# Interface replacements in a nanobody against a C-CAP/cofactor C-like domain

The target is a C-CAP/cofactor C-like domain-containing protein from lamiids.

Target sequence: MAQNPGSLFQGLDLPGFQDRENEVMSMDFSKAGQDKTGGEFMLSDLRGCEVRLLGGVRALFVHKLKNCKVYVGPVTGSVLIEEAKGCVFLLASHQIRIHHATECDFYLRVRSRPIIEDSTGVRFAPYRLGYAGIERDLERANLCEESGYWANVDDFRWLRAV

Starting nanobody, numbered sequentially along the chain: QVQLVESGGGSVQAGGSLRLSCAASGSISRIYRVGWYRQAPGKQRELVAAIISSGSTYYADFVKGRFTISRDNAKNTVYLQMNSLKPEDTAVYYCKAESISPLDSGDPYDYWGQGTQVTVSS

The predicted pose of the binder on its target:
Amino acid sequence: MAQNPGSLFQGLDLPGFQDRENEVMSMDFSKAGQDKTGGEFMLSDLRGCEVRLLGGVRALFVHKLKNCKVYVGPVTGSVLIEEAKGCVFLLASHQIRIHHATECDFYLRVRSRPIIEDSTGVRFAPYRLGYAGIERDLERANLCEESGYWANVDDFRWLRAV
Amino acid sequence: QVQLVESGGGSVQAGGSLRLSCAASGSISRIYRVGWYRQAPGKQRELVAAIISSGSTYYADFVKGRFTISRDNAKNTVYLQMNSLKPEDTAVYYCKAESISPLDSGDPYDYWGQGTQVTVSS
Repeated sequence: MAQNPGSLFQGLDLPGFQDRENEVMSMDFSKAGQDKTGGEFMLSDLRGCEVRLLGGVRALFVHKLKNCKVYVGPVTGSVLIEEAKGCVFLLASHQIRIHHATECDFYLRVRSRPIIEDSTGVRFAPYRLGYAGIERDLERANLCEESGYWANVDDFRWLRAV
Repeated sequence: QVQLVESGGGSVQAGGSLRLSCAASGSISRIYRVGWYRQAPGKQRELVAAIISSGSTYYADFVKGRFTISRDNAKNTVYLQMNSLKPEDTAVYYCKAESISPLDSGDPYDYWGQGTQVTVSS
């Protein structure tokens, strides 16, 4: 039987936080019971929220966030951001793709140059996040070394080092 | 392994219309975003329009309501309806698909079609 390759836009079912406003939400992927997601996670349609994703995240998709603060432990794969306004992101990942970000601050640790498209008012600085176990999570994700790639964007303003 | 095949390009007089198609095949279940980009000679490739899995759409400022991106899920195809074409719209138009983290590597994949030429004469 020929394998059905799936349908465009209809094959993904990611756990995540969706359609929330003015909430503080957290997920720790290193703890028993919380890592059943396979480490792939989605944030969508959040407004005025603070999100904390700790532990070994495998992939993160962010869609349509406004006035949010997003703190993410090391991501072993990739982060894709589609539409964010007035947000602060702390992200450590192998690759980060950012589309349609407006007035956002990014504190990054990456293994490759971030891919930035159709974005205005974005600023970059080094990743700094503390929680118990973060050093081990960085090591498991192969993100212990500061690479300087967060600084390898041609058209964007820089945040002050803290 | 995703294949994208663009079609619908060609030559048209200013003020005319064209409809571009991007047919996707292969391992497409993890694609979150399909965009149309264009590149005129001597210029950088630039975003024209994009549609994501939720159905949300985005347009470059120069589009000014003239183009519409849409999808037909039954055909795994994304369209760009281009109306009121101007000579400055002349370019090669590319379809790009983006997937979230591949299962075996952790890096996102993006995939490009071969491009289709649009020529708008005055």

All structures and binding effects described here come from computation rather than measurement.

## CDR1 and the target's acidic pair

The double replacement R33V/I52V is predicted to weaken binding greatly relative to the starting nanobody, which is the parent sequence until a mutant improves on it. In the parent, R33 of CDR1 forms salt bridges with target E82 and E117, while I52 of CDR2 rests against target H63 and E82. Valine cannot supply that charge pairing, although the mutant has no reliable pose in which to examine the loss.

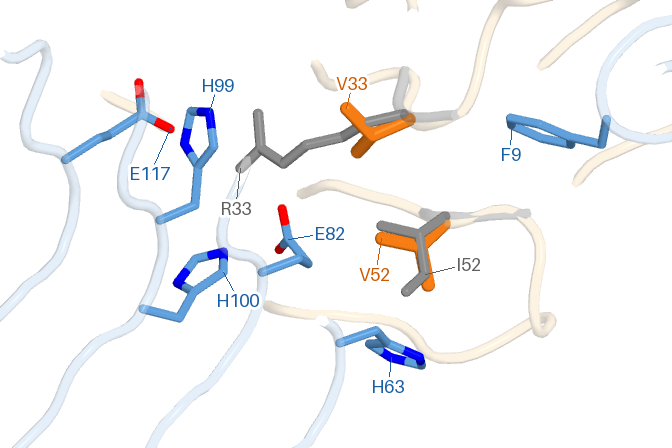
R33V/I52V overlaid on the parent pose, with old side chains in gray, new ones in orange, and target residues including H63, E82 and E117 in blue. The close-ups each come from a single predicted structure, whose polar contacts are dashed; only those that persist from model to model count as bonds in the text.

If R33L/S53R is tested, it should come out far behind the parent sequence. Leucine removes the charge facing target E82 and E117, and arginine replaces a small serine beside target F9. No dependable complex emerges, so an arginine at binder position 53 apparently cannot stand in for the one at 33.

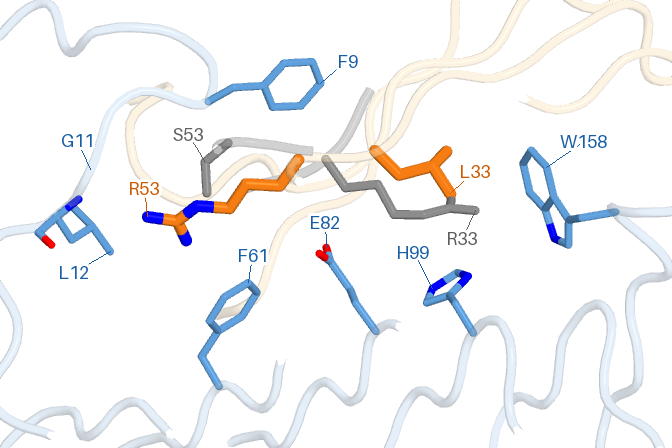
R33L/S53R near target F9, L12, F61 and E82.

With R33I/I100V, the computed affinity falls sharply. Besides its salt bridges, binder R33 lies against target H99 and hydrogen-bonds to H100, while I100 of CDR3 meets target L12, A59 and F61. The mutant's placement is uncertain, and the effect of shortening I100 cannot be separated from that of losing the arginine.

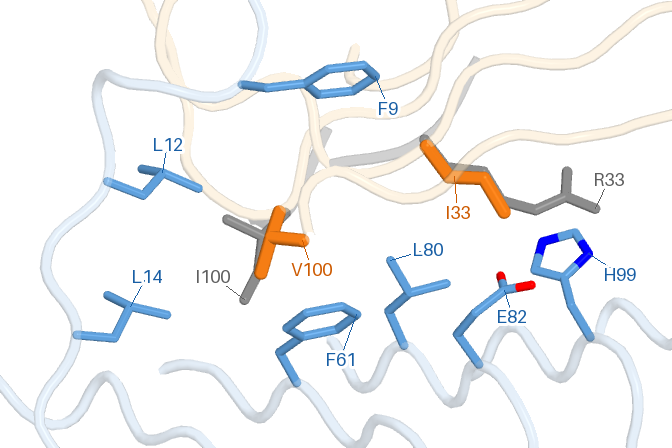
R33I/I100V overlaid on the parent pose, with target L12, F61, E82 and H99.

R33L/S101V greatly weakens modelled binding, again without a credible pose. Binder S101 only grazes target E40, A59, G77 and S78 in the parent, which makes the missing arginine the likelier cause.

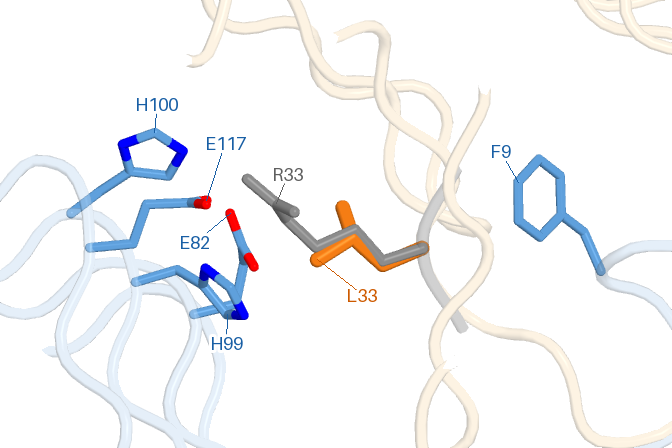
R33L overlaid on the parent pose, with target E82, H99, H100 and E117.

In a test, G26D/R33G would be expected to trail the parent sequence by a wide margin. Binder G26 scarcely reaches target P5, whereas glycine at 33 deletes a heavily engaged side chain. This mutant cannot be placed reliably either. The shared loss of R33 suggests that the target's acidic pair needs a positive partner, though each mutant also carries another replacement.

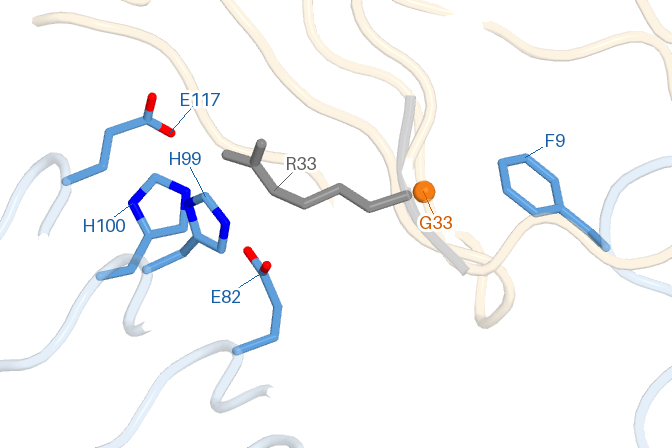
R33G overlaid on the parent pose, facing target E82, H99 and E117.

## CDR2 and the surface around target F9 and H63

With S53I/S54L, the predicted affinity rises. Binder S53 touches only target F9, but isoleucine extends to L12 and F61 as well. Binder S54 just brushes target H63, whereas leucine settles against it and M42. The pair probably helps by covering nonpolar surface that the serines leave open, and both replacements enter the parent sequence.

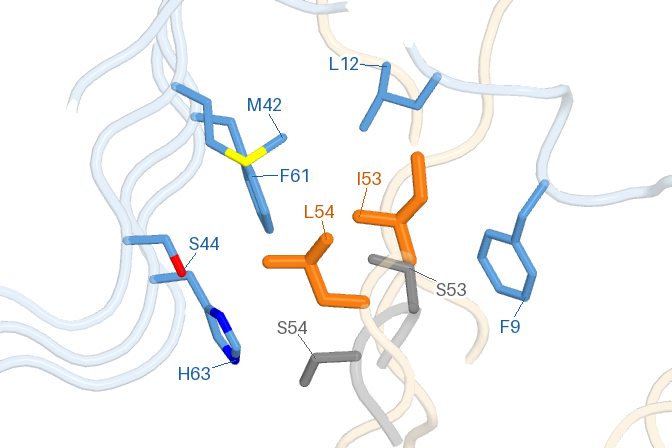
S53I/S54L with target F9, L12, M42, F61 and H63.

I53T/S99A has essentially no effect on computed binding. Threonine retains contact with target F9 and L12 but not F61, suggesting that a smaller branched side chain can serve here. Alanine at binder position 99 loses the backbone hydrogen bond to target R97, with no evident net cost to the mutant. Neither replacement is kept.

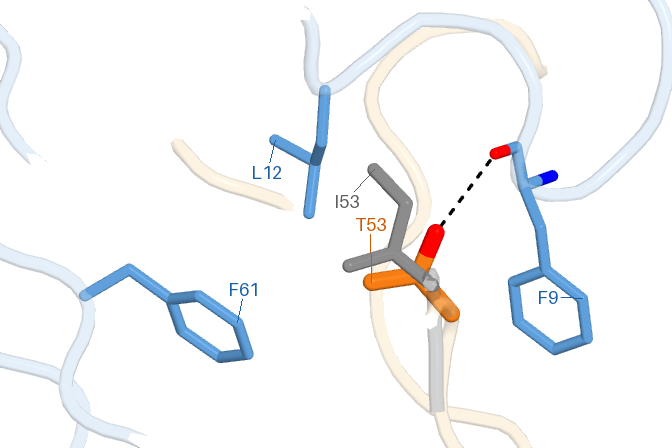
I53T beside target F9, L12 and F61.

If Y58N/D110Y is tested, it should come out ahead of the parent sequence. Binder Y58 leans on target H100, while the smaller asparagine hydrogen-bonds to target D118. In CDR3, an aspartate that hardly reaches target R97 becomes a tyrosine lying against target I115. Either the new polar bond or the added nonpolar contact could account for the gain, and both replacements are carried forward.

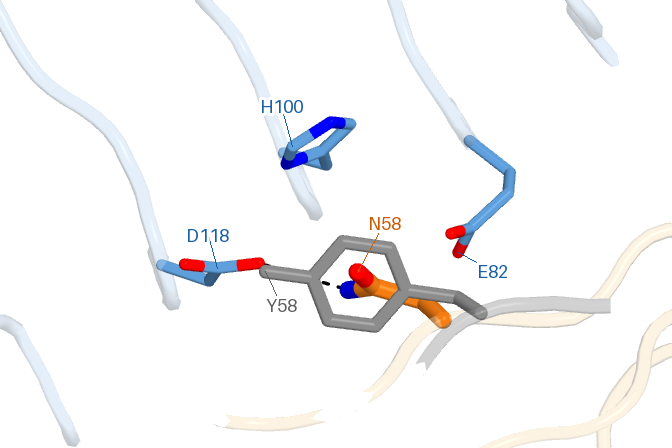
Y58N with target E82, H100 and D118.

## CDR1, CDR3 and the strand bearing target R97

With Y32M/E98Q, the modelled affinity drops steeply. In the parent, the ring of binder Y32 sits against target L14 and F61, and binder E98 forms a salt bridge with target R97 and a hydrogen bond to H99. The mutant gives up both the ring and the charge, and without a trustworthy pose their contributions remain unresolved.

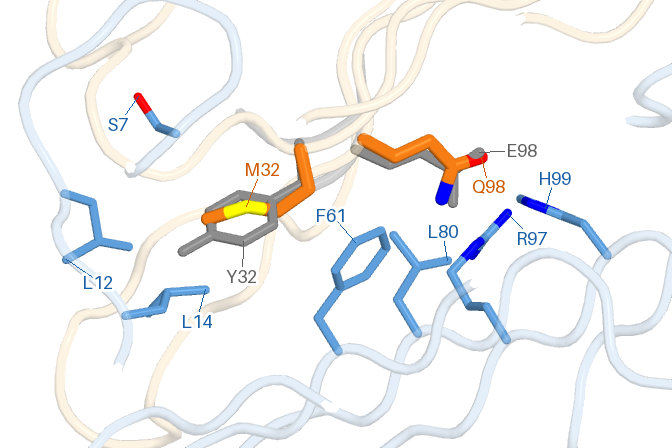
Y32M/E98Q with target L14, F61, R97 and H99.

I100E/P102S is predicted to weaken binding. Binder I100 nestles against target A59 and L80, but glutamate leaves them and only skims target R97. Serine at 102 loses the proline's contact with target R58. The whole pose shifts, parting binder I51 from target F9. A carboxylate plausibly suits the nonpolar site poorly, and removing proline may also loosen CDR3.

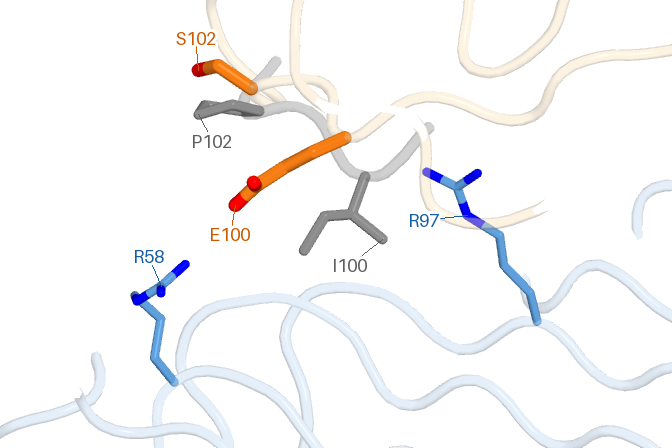
I100E/P102S near target R58 and R97, with the parent overlaid on the mutant pose.

Put to a test, R33Y/Y110E should fall far behind the parent sequence. Tyrosine at 33 still touches target H99 but forfeits the salt bridges to target E82 and E117. Glutamate at 110 exchanges contact with target I115 for a salt bridge to R97. That new ion pair apparently cannot make up for what is lost.

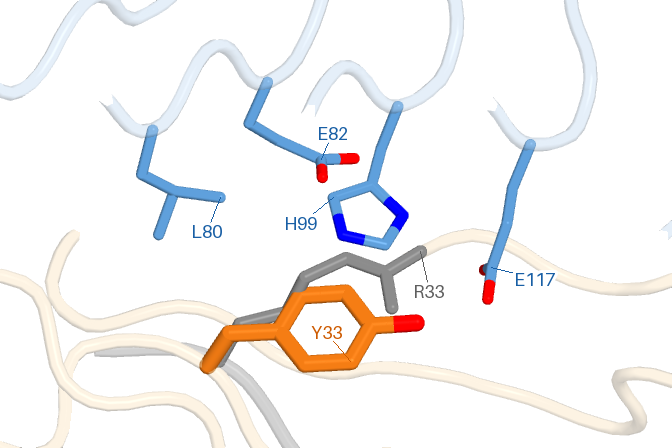
R33Y with target L80, E82, H99 and E117.

With R30K/S99G, the expected affinity increases. Binder R30 forms a salt bridge with target E40, whereas lysine finds no steady partner, and glycine at 99 preserves the backbone hydrogen bond to target R97. These local contacts do not explain the gain. Elsewhere, binder I100 now reaches target E40 and binder Y110 meets target R97, so glycine may let CDR3 settle more closely. Both replacements join the parent sequence.

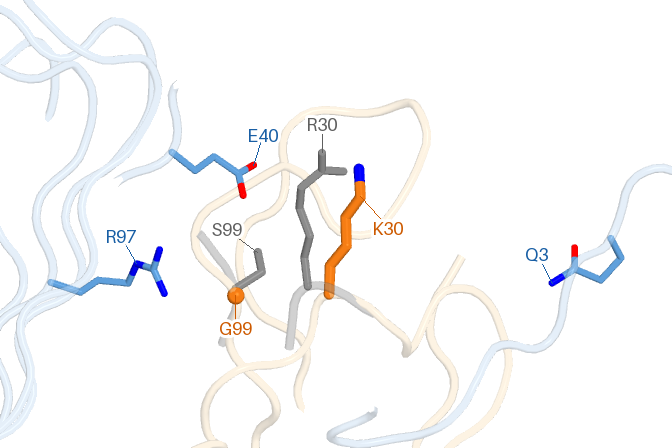
R30K/S99G with target Q3, E40 and R97.

## The target's N-terminal loop and neighboring strands

S29D/L54S greatly weakens predicted binding. Aspartate at 29 touches target Q10 just as serine does. Binder L54, which in this parent covers target L12, F61 and H63, becomes a serine with only glancing contacts. Lost hydrophobic coverage is the likelier explanation and agrees with S53I/S54L, although the added charge may also matter.

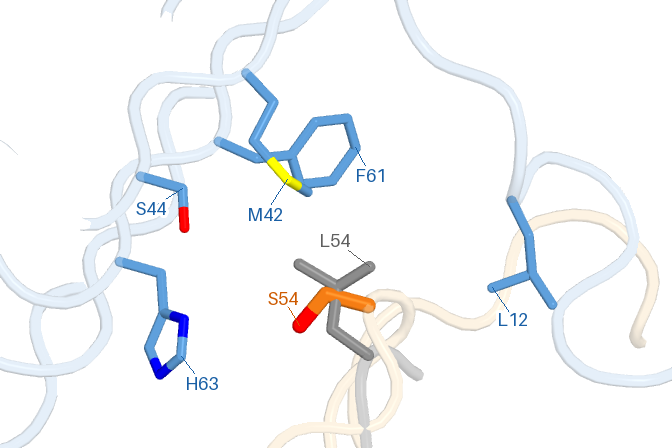
L54S with target L12, M42, F61 and H63.

If E98L/S101L is tested, it should finish far below the parent sequence. Binder E98 pairs with target R97 and hydrogen-bonds to H99, and binder S101 now hydrogen-bonds to target E40. Leucine side chains can do none of this, and no convincing pose results. Together with Y32M/E98Q, this suggests that the negative charge at 98 matters.

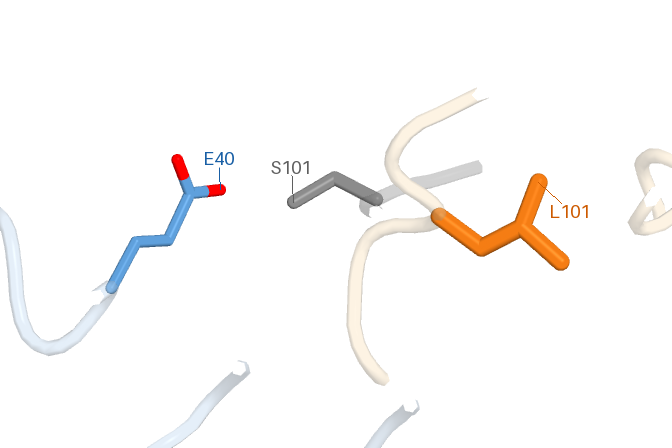
S101L overlaid on the parent pose beside target E40.

With G26R/S101H, the computed affinity falls a long way. Arginine replaces a glycine at the fringe of target G6, and histidine replaces the serine bonded to target E40. Added bulk or an altered loop shape at either site could be responsible, but the mutant's pose is too uncertain to tell.

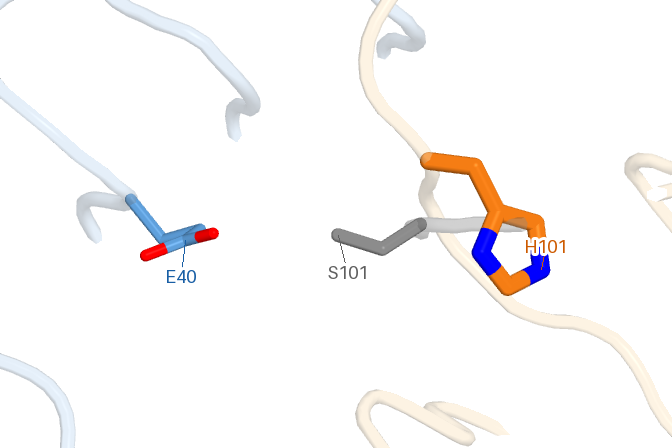
S101H beside target E40.

I53S/Y110D, which restores starting residues, severely weakens modelled binding. Serine at 53 keeps target F9 but releases L12 and F61, whereas the tolerated threonine still reaches L12. Aspartate at 110 gains a salt bridge to target R97 and leaves I115. As with Y110E, charge pairing here seems a poor trade for aromatic contact, though neither mutant isolates it.

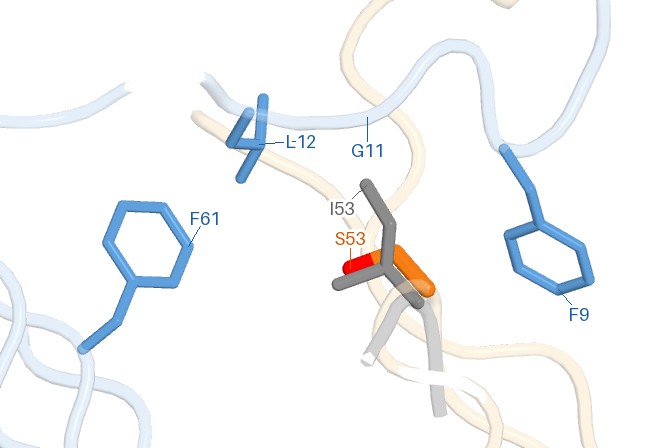
I53S with target F9, G11, L12 and F61.

On testing, I28L/N58W would be expected to lag far behind the parent sequence. Leucine at 28 maintains the isoleucine's contacts with target G6, S7 and L8. Tryptophan at 58 hydrogen-bonds to target H100 instead of D118, and binder Y32 comes away from target L12 and L14. The large ring may disturb how the nanobody sits, but the changed branching at 28 could also contribute.

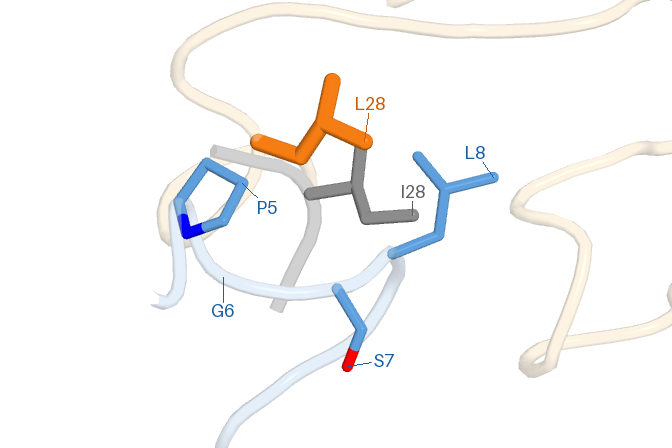
I28L with target P5, G6, S7 and L8.

With I28L/G99L, the predicted affinity declines sharply. Here leucine at 28 makes only faint contact with target G6 and L8, while leucine at 99 keeps the backbone hydrogen bond to target R97. Binder Y32 again loses target L12 and L14. This recurrence hints that I28L unsettles CDR1, although a bulky residue at 99 may also hinder CDR3.

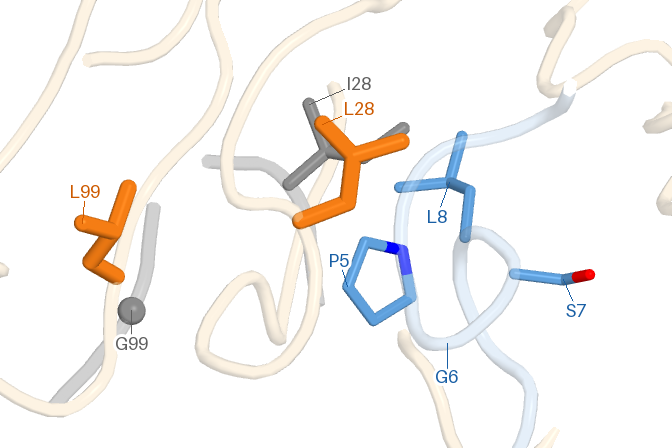
I28L/G99L with target P5, G6, S7 and L8.

## The assembled interface

The best design carries R30K, S53I, S54L, Y58N, S99G and D110Y. It is predicted to bind far better than the starting nanobody, and its interface is modelled with confidence.

Final sequence: QVQLVESGGGSVQAGGSLRLSCAASGSISKIYRVGWYRQAPGKQRELVAAIIILGSTNYADFVKGRFTISRDNAKNTVYLQMNSLKPEDTAVYYCKAEGISPLDSGDPYYYWGQGTQVTVSS

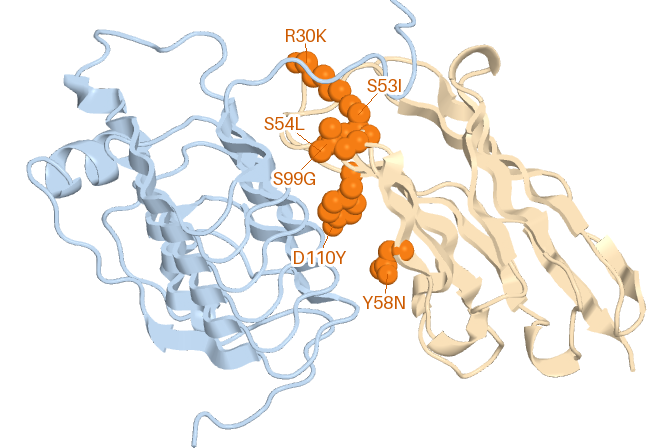
The final complex, with the target in pale blue, the binder in pale orange and side chains that differ from the start as orange spheres.

The predictions favor a binder that matches the target's charges, with arginine at 33 for target E82 and E117 and glutamate at 98 for target R97. They also favor hydrophobic coverage around target F9, L12, F61 and L80, supplied by binder Y32, isoleucine or threonine at 53, leucine at 54 and isoleucine at 100. The binder's framework contributes too, though it is never varied: Y37 and L47 meet target E117 and D118, while R71 and N76 meet target F9 and L8.

Around this core, the preferred binder residues are isoleucine at 28 along target G6 to L8, asparagine at 58 for target D118, serine at 101 for target E40, tyrosine at 110 against target R97 and I115, and a small residue at 99. The predictions argue against neutralizing binder position 33 or 98, shrinking 53 or 54 to serine, placing an acid at 100 or 110, and adding bulk at 58, 99 or 101. Because every mutant carries a pair of replacements, each single-position preference remains an inference.